The starting design was a nanobody against an SCP domain-containing protein from Oscillibacter, and it sat on its target mainly through the long CDR3 loop.

Target: MKKLHKFWTVLAAAALAAALAVPAQATAWEAGTNANISSAAAEKKEDKPLTAEEFSSEVLRLVNEERADEGLESFGTDAKLAKVAAVRAEESATKFAHERPDGRSVSTAFADEGITFVKAGENLGKGQKTPDELVKDWMESKTHRANILSEKFTVAELGFFTNSAGKIYTALMFLTPSES

Starting nanobody: QVQLVESGGGSVQAGGSLRLSCAASGNTKKIRYMGWFRQGPGKEREGVASINVKNGSTYYTDSVKGRFTISQDNAKNTIYLQMNSLKPEDTAMYFCAGVRINEDYPEVAHLTMYWGRGTQVTVSS

In silico complex, binder last:
């Protein structure tokens, strides 16, 4: 199987934060057939932006597909690294750089969660609307792709943040844990 | 390759002072941050202090603020940790760390952490 990227035209997920308040509608919206009574569930589900969890899960799935295509093991998960990723995604909306808004190294975000490492990495994304677009952009960039296809990293987690204008910021965090 | 060599550890009475040094050698050009971690008996390694070696900005964990001072001598590729008002709970193996970051790609970071072998600090009551 060669590099196959699923084409994904998920609409403007940029309004995810706002969509969290989407109210439940009448049960008719559940049908999703040809409801001109606005089967809002089906149409809203189709237009509804992905939640942070849905976006993150799909990104990680796509990243692991890219690794499988190259004969690599999937990344493991780590709850502490997930917290680092969430913090970094939000910080990148203030300052889109590996240096944290307070001037500290990104390595301190790992230390804040009690993580020590031999190697770590960070891929930032801003403005991508879908998981497919994000992973495609990273795979087309030599340096972003190198982190994703690294044999040195064993764990990865994605952070997701949407600012007040609906713009999506992501941080894919990579780790080679320290022995102790 | 980067090598980090600590010195200045030892034993001291509570309230005393020690000064640690860490000399970096090898390919140090891309080292952006240097700092100190410590590991006490039965504890995990924790960050103590760090310095951005390019602009001099410093960070301290709360338990050492006001007592410890990190500094650098760029001509010698060396950082220092001045430890004053030492307490028994400061007893630990102290490790120098250096962080290499690729500066050419602001949206992509690949970090390598380099560690020294550590120097023991023992503070007796």
């Amino acid at each position: 199987m060669k590099k196959l990227h699923k084409f994904w035209t998920v609409l403007a997920a940029a309004a995810l934060a706002a969509a969290l308040a989407v109210p439940a509608q009448a049960t008719a919206w559940e049908a999703g057939t040809n409801a001109n009574i606005s089967s809002a569930a089906a149409e809203k589900k189709e237009d509804k932006p992905l939640t942070a969890e849905e976006f993150s899960s799909e990104v990680l799935r796509l990243v692991n597909e890219e690794r499988a295509d190259e004969g690599l093991e999937s990344f493991g998960t780590d709850a502490k690294l997930a917290k680092v990723a969430a913090v970094r995604a939000e910080e990148s909306a203030t300052k889109f750089a590996h240096e944290r808004p307070d001037g500290r190294s990104v390595s301190t975000a790992f230390a804040d969660e009690g993580i020590t490492f031999v190697k770590a990495g960070e891929n930032l994304g801003k403005g991508q609307k879908t998981p497919d677009e994000l992973v495609k952009d990273w795979m087309e960039s030599k340096t972003h792709r190198a982190n994703i296809l690294s044999e040195k990293f064993t764990v990865a987690e994605l952070g997701f943040f949407t600012n007040s204008a609906g713009k999506i910021y992501t941080a894919l965090m990579f780790l080679t844990p320290s022995e102790s | 390759q980067v090598q980090l060599v600590e010195s200045g550890g030892g034993s001291v009475q509570a309230g005393g002072s020690l000064r640690l040094s860490c000399a970096a050698s090898g390919n140090t050009k891309k080292i952006r941050y240097m700092g100190w971690f410590r590991q006490g008996p039965g504890k995990e390694r924790e960050g103590v202090a760090s310095i951005n070696v390019k602009n001099g900005s410093t960070y301290y964990t709360d338990s050492v603020k006001g007592r410890f001072t990190i500094s650098q001598d760029n001509a010698k590729n060396t950082i220092y940790l001045q430890m004053n008002s030492l307490k028994p709970e400061d007893t630990a193996m102290y490790f120098c760390a250096g962080v290499r970051i690729n500066e050419d790609y602001p949206e992509v970071a690949h970090l390598t952490m380099y560690w020294g072998r550590g120097t023991q600090v023992t503070v007796s009551s």

Numbering runs sequentially along each chain, without an antibody scheme. The backbone of nanobody residues 107, 109, 111 and 113 paired with target strand residues Leu124, Glu122, Ala120 and Val118, respectively. All structures and binding changes here were computed, and none was confirmed by measurement.

The first mutant was p.Tyr33Leu/p.Val108Ile. Tyr33, in CDR1, hydrogen-bonded to target Glu99 and touched Ser105, while Val108 rested against the target's helical Thr143 and His144. The pair scored below the parent sequence and could not be placed reliably. Losing a hydroxyl or enlarging the valine could have been responsible.

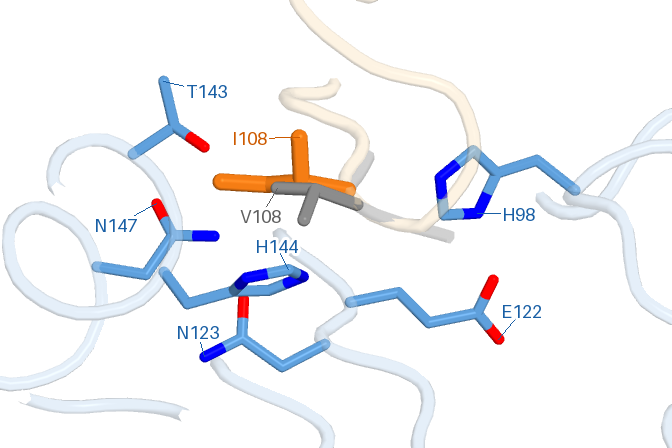
p.Val108Ile near target Thr143 and His144, with the old side chain gray, the new one orange and target residues blue. Each close-up shows one of several predicted models, with close polar atoms joined by dashes; a bond that most other predictions lack is treated as absent in the text.

In p.His110Phe, the substitution fell on a CDR3 histidine that leaned on target Phe153. This mutant was expected to be a stronger binder and became the parent sequence. Phe110 touched target Lys119 and Lys152 as well as Phe153, suggesting that a nonpolar ring suited the lysines' hydrocarbon stems. Framework Glu44 also gained a salt bridge to target Lys80, and Trp115 met target Thr116.

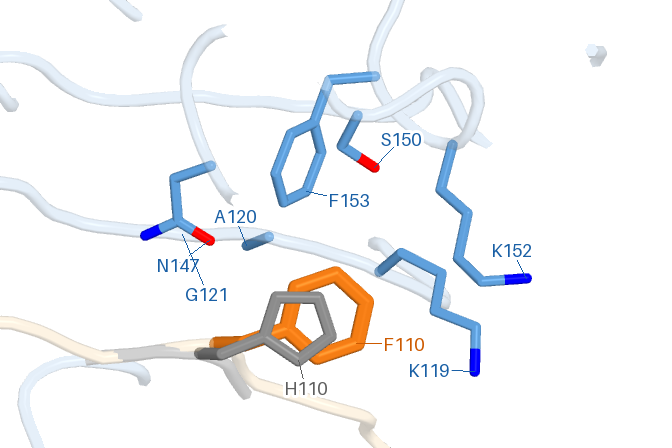
p.His110Phe with target Lys119, Lys152 and Phe153.

Next, p.Tyr33Phe/p.Val108Leu/p.Phe110Ile altered that ring, the valine against target Thr143 and His144, and the tyrosine bonded to target Glu99. It scored far below the parent sequence, with no dependable pose. A hydroxyl and an aromatic ring were lost together, so the cause remained unclear.

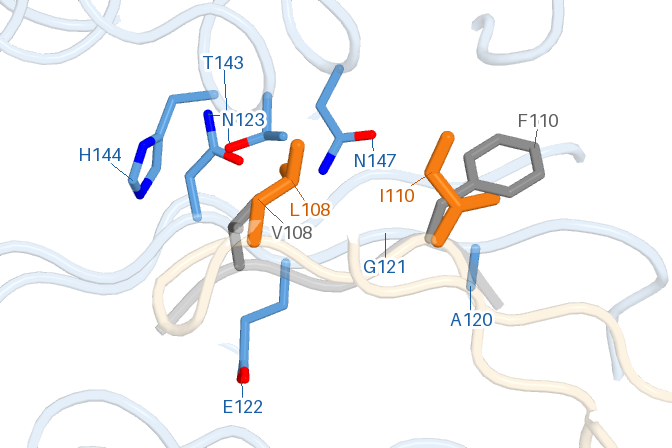
p.Val108Leu/p.Phe110Ile laid onto the parent pose, near target Gly121, Thr143 and His144.

The mutant p.Tyr105Arg/p.Val108Trp/p.Ala109Pro changed two residues touching target Thr143, plus an alanine that lay against target His98 and made backbone hydrogen bonds with Glu122 and Asn147. It was predicted to be severely damaging, and its placement was uncertain. Tryptophan's bulk or proline's constrained backbone may have disturbed the loop.

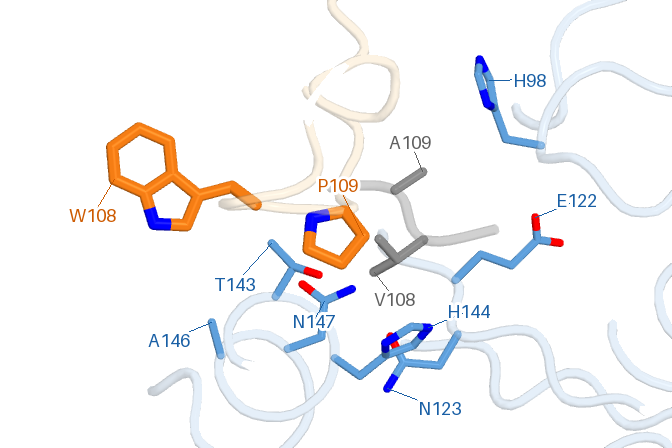
p.Val108Trp/p.Ala109Pro laid onto the parent pose, near target His98, Glu122 and His144.

In p.Ala109Pro/p.Met113Gln, the same alanine changed alongside a methionine that covered target Phe117 and paired with Val118. A much weaker binder was expected, again without a trustworthy pose. Proline lacks an amide hydrogen and was a plausible culprit, though it was not tested alone.

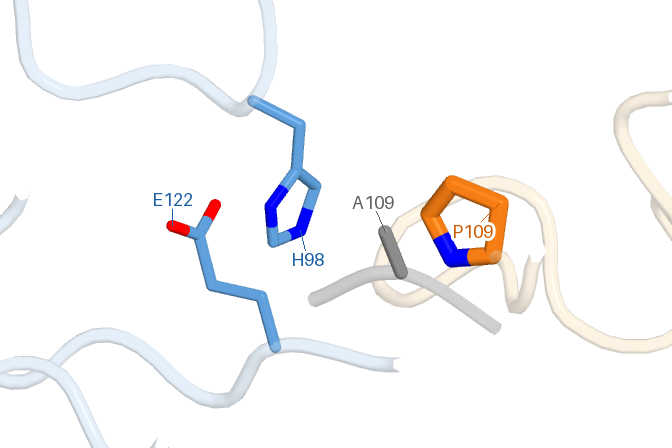
p.Ala109Pro beside target His98 and Glu122.

With p.Tyr33Pro/p.Phe110Lys, two rings were replaced, one contacting target Glu99, Arg104 and Ser105, the other target Lys119, Lys152 and Phe153. The mutant scored below the parent sequence, and its pose shifted. Pro33 only grazed target Ser105 and Ser107, and Lys110 kept just Phe153. A positive charge may have been unwelcome beside two target lysines.

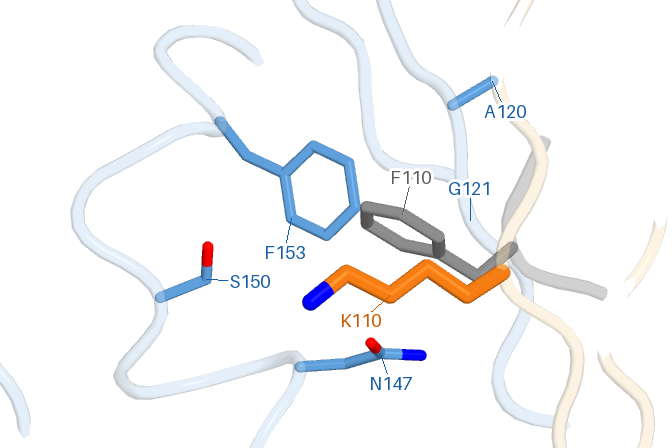
p.Phe110Lys near target Phe153, with the parent laid onto the new pose.

The pair p.Ser50Thr/p.Ile101Leu involved a CDR2 serine with no steady target contact and a CDR3 isoleucine against target His98. It was predicted to be tolerated, with no real gain, and the parent sequence stayed. Leu101, similarly sized and nonpolar, kept the His98 contact, while Thr50 merely brushed target Thr108.

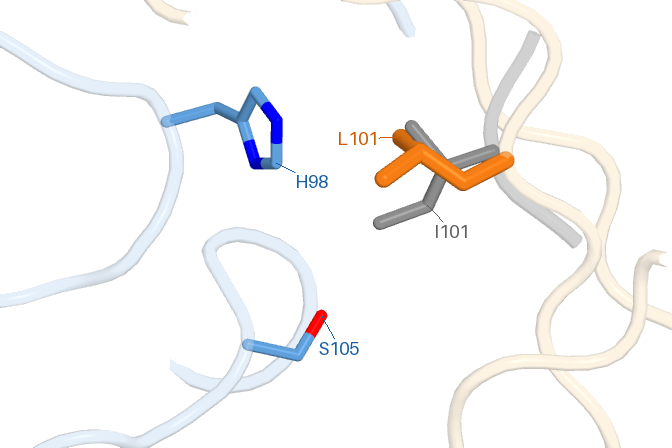
p.Ile101Leu beside target His98 and Ser105.

Then came p.Glu107Tyr/p.Phe110Trp/p.Met113Ser. Glu107 touched target Phe96 and paired with Leu124, Phe110 lay against target Phe153 and the lysines, and Met113 covered target Phe117. The combination scored far below the parent sequence. With no reliable pose, crowding by the larger rings could not be distinguished from lost packing at 113.

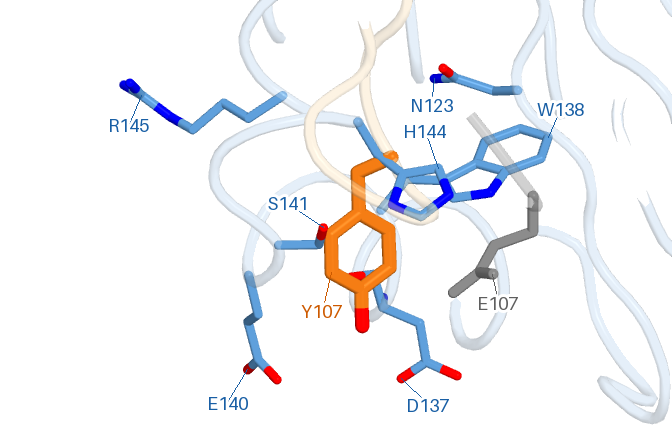
p.Glu107Tyr laid onto the parent pose, near target Asn123, Trp138 and His144.

On its own, p.Tyr33Arg replaced the tyrosine that contacted target Glu99, Arg104 and Ser105. It was predicted to be damaging. The pose moved, Arg33 touched target Val10 instead, and nanobody Ile101 left target His98. A long cation may have fitted poorly near the target's Arg104.

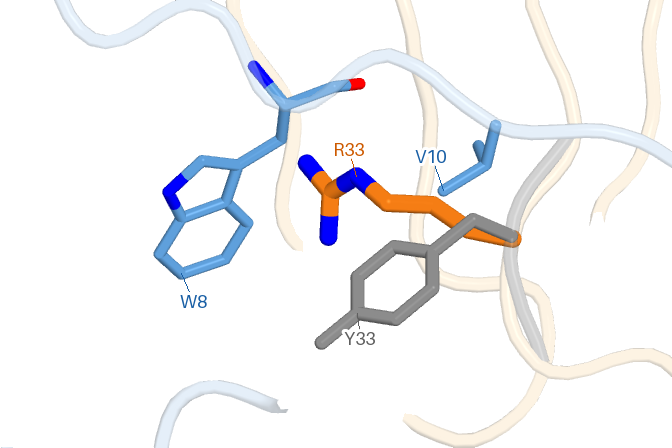
p.Tyr33Arg near target Trp8 and Val10, with the parent laid onto the new pose.

The substitution p.Ser50Ala removed a hydroxyl from a residue without steady target contact. This mutant was expected to be a weaker binder. Ala50 made no lasting contact either, yet the pose shifted and the salt bridge to target Lys80 disappeared. Local contacts did not explain this.

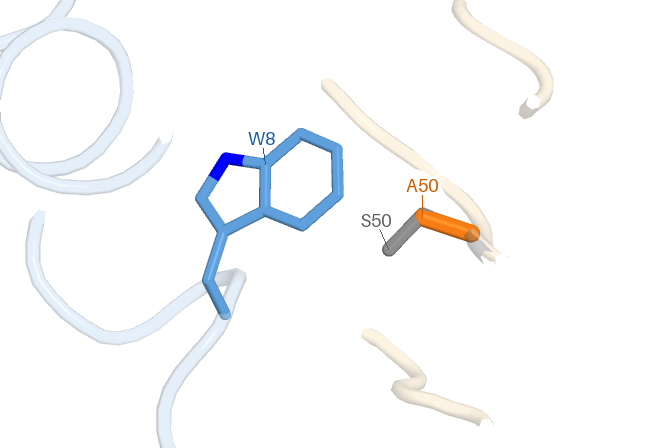
p.Ser50Ala and target Trp8, with the parent laid onto the new pose.

In p.Tyr33Asp/p.Asn52Gln/p.Met113Gln, the tyrosine bonded to target Glu99 changed together with a CDR2 asparagine that grazed Glu99 and the methionine on target Phe117. The trio was predicted to be advantageous and became the parent sequence. Asp33 hydrogen-bonded to target Ser105 and Ser107, while Gln52 lightly touched target residues 103 to 105. Gln113 kept methionine's contacts and added a hydrogen bond to the backbone of target Phe117. The new polar bonds probably helped, although no substitution could take sole credit. Glutamine's success here also pointed toward proline in the earlier p.Ala109Pro/p.Met113Gln result.

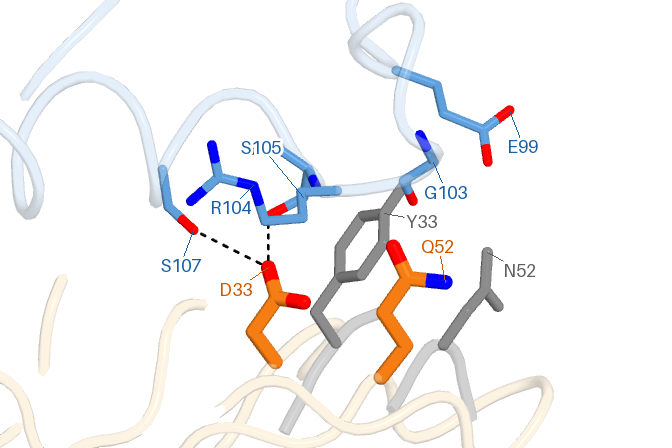
p.Tyr33Asp/p.Asn52Gln with target Arg104, Ser105 and Ser107.

The mutant p.Thr112Val swapped a hydroxyl for a methyl on a threonine that hydrogen-bonded to and lay against target Lys119. It scored about level with the parent sequence and was not kept. Val112 only skimmed target residues 117 to 119, so the hydrogen bond apparently contributed little.

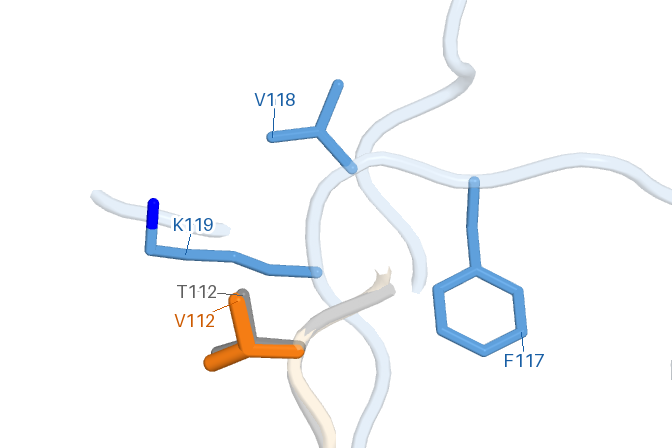
p.Thr112Val beside target Phe117, Val118 and Lys119.

In p.Ile31Leu/p.Asp104Phe, the CDR1 isoleucine had no steady target contact, while the CDR3 aspartate touched target Thr143. The pair scored above the parent sequence and replaced it. Leu31 stayed off the interface and Phe104 rested on Thr143. Nanobody Tyr105 and Pro106 gained backbone hydrogen bonds to target Thr143 and His144, respectively, while Pro106 lost one to His98. The ring may have settled the loop against the helix, though its effect was not isolated.

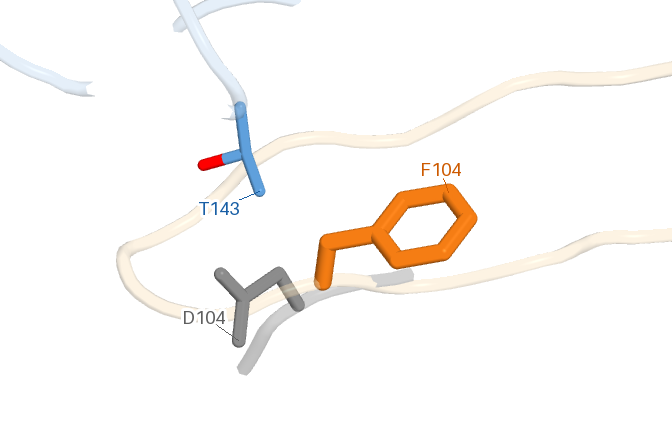
p.Asp104Phe beside target Thr143.

Next, p.Asp33Pro/p.Phe110Tyr changed the aspartate bonded to target Ser105 and Ser107 and the ring against target Lys119, Lys152 and Phe153. A weaker binder was predicted. Pro33, lacking a polar side chain, only brushed the serines, and Tyr110 lost Lys152. Either loss could have mattered.

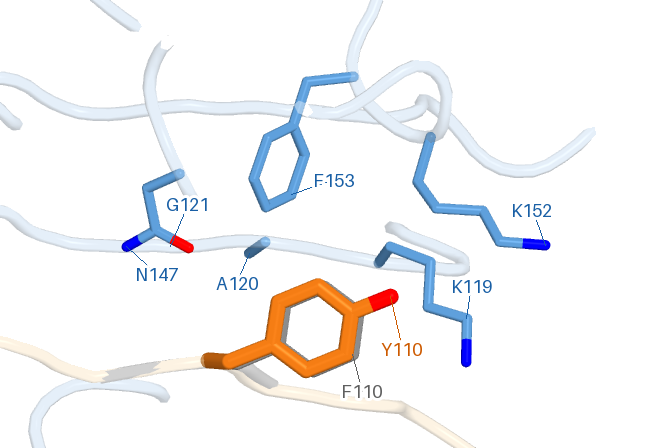
p.Phe110Tyr with target Lys119, Lys152 and Phe153.

The mutant p.Pro106Asp/p.Val108Thr/p.Ala109Pro altered a proline on target His144, the valine on target Thr143 and His144, and the alanine bonded to target His98, Glu122 and Asn147. It was predicted to be highly damaging, and the pose shifted. Thr108 hydrogen-bonded to the backbone of target Thr143, but Asp106 scarcely reached target Lys142 and Pro109 held no steady contact, suggesting a dislodged loop.

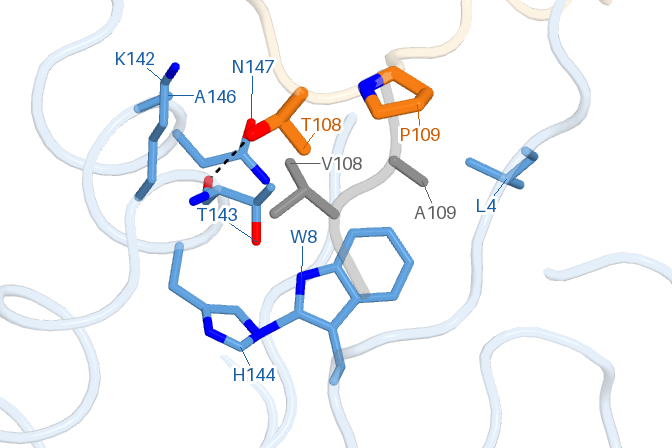
p.Val108Thr/p.Ala109Pro near target Thr143, His144 and Asn147, with the parent laid onto the new pose.

In p.Pro106Asp/p.Ala109Pro, the same proline and alanine, contacting target His144 and His98 respectively, changed while Val108 stayed. This scored far below the parent sequence, so the penalty did not require Thr108. Asp106 had no steady contact. Pro109 kept the bonds to target Glu122 and Asn147 but lost the one to His98, leaving both substitutions under suspicion.

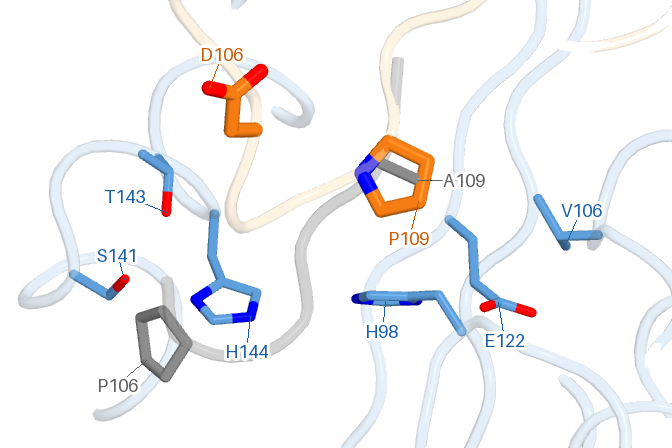
p.Pro106Asp/p.Ala109Pro near target His98, Glu122 and His144.

The best design overall carried p.Ile31Leu/p.Tyr33Asp/p.Asn52Gln/p.Asp104Phe/p.His110Phe/p.Met113Gln. It scored far above the start, with moderate confidence in its modelled interface.

Final nanobody: QVQLVESGGGSVQAGGSLRLSCAASGNTKKLRDMGWFRQGPGKEREGVASIQVKNGSTYYTDSVKGRFTISQDNAKNTIYLQMNSLKPEDTAMYFCAGVRINEFYPEVAFLTQYWGRGTQVTVSS

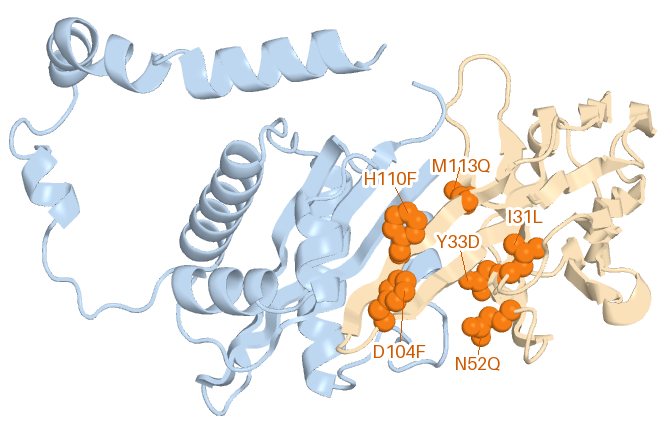
The whole final complex, with the target pale blue, the nanobody pale orange and side chains differing from the start as orange spheres.

The predictions favored a CDR3 whose residues 107, 109, 111 and 113 paired with the target strand, with Leu111 packed against target Val106, Phe117 and Ala120. Phenylalanine at nanobody position 110, against target Phe153 and two lysines, was the only gain traced to a single substitution. In combination, the predictions also favored hydrogen-bonding side chains (Asp33 and Gln52 near target Ser105, Gln113 at target Phe117) and an aromatic Phe104 on target Thr143. Positions 101 and 112 accepted conservative swaps.

They disfavored arginine at nanobody position 33 and alanine at 50. Every mutant with Pro109, a nonpolar residue at 33, or a replacement for Pro106, Val108 or Phe110 also scored lower, always alongside other changes. The safest reading was to keep Pro106, Val108 and Ala109 compact against the target's His98, Thr143 and His144.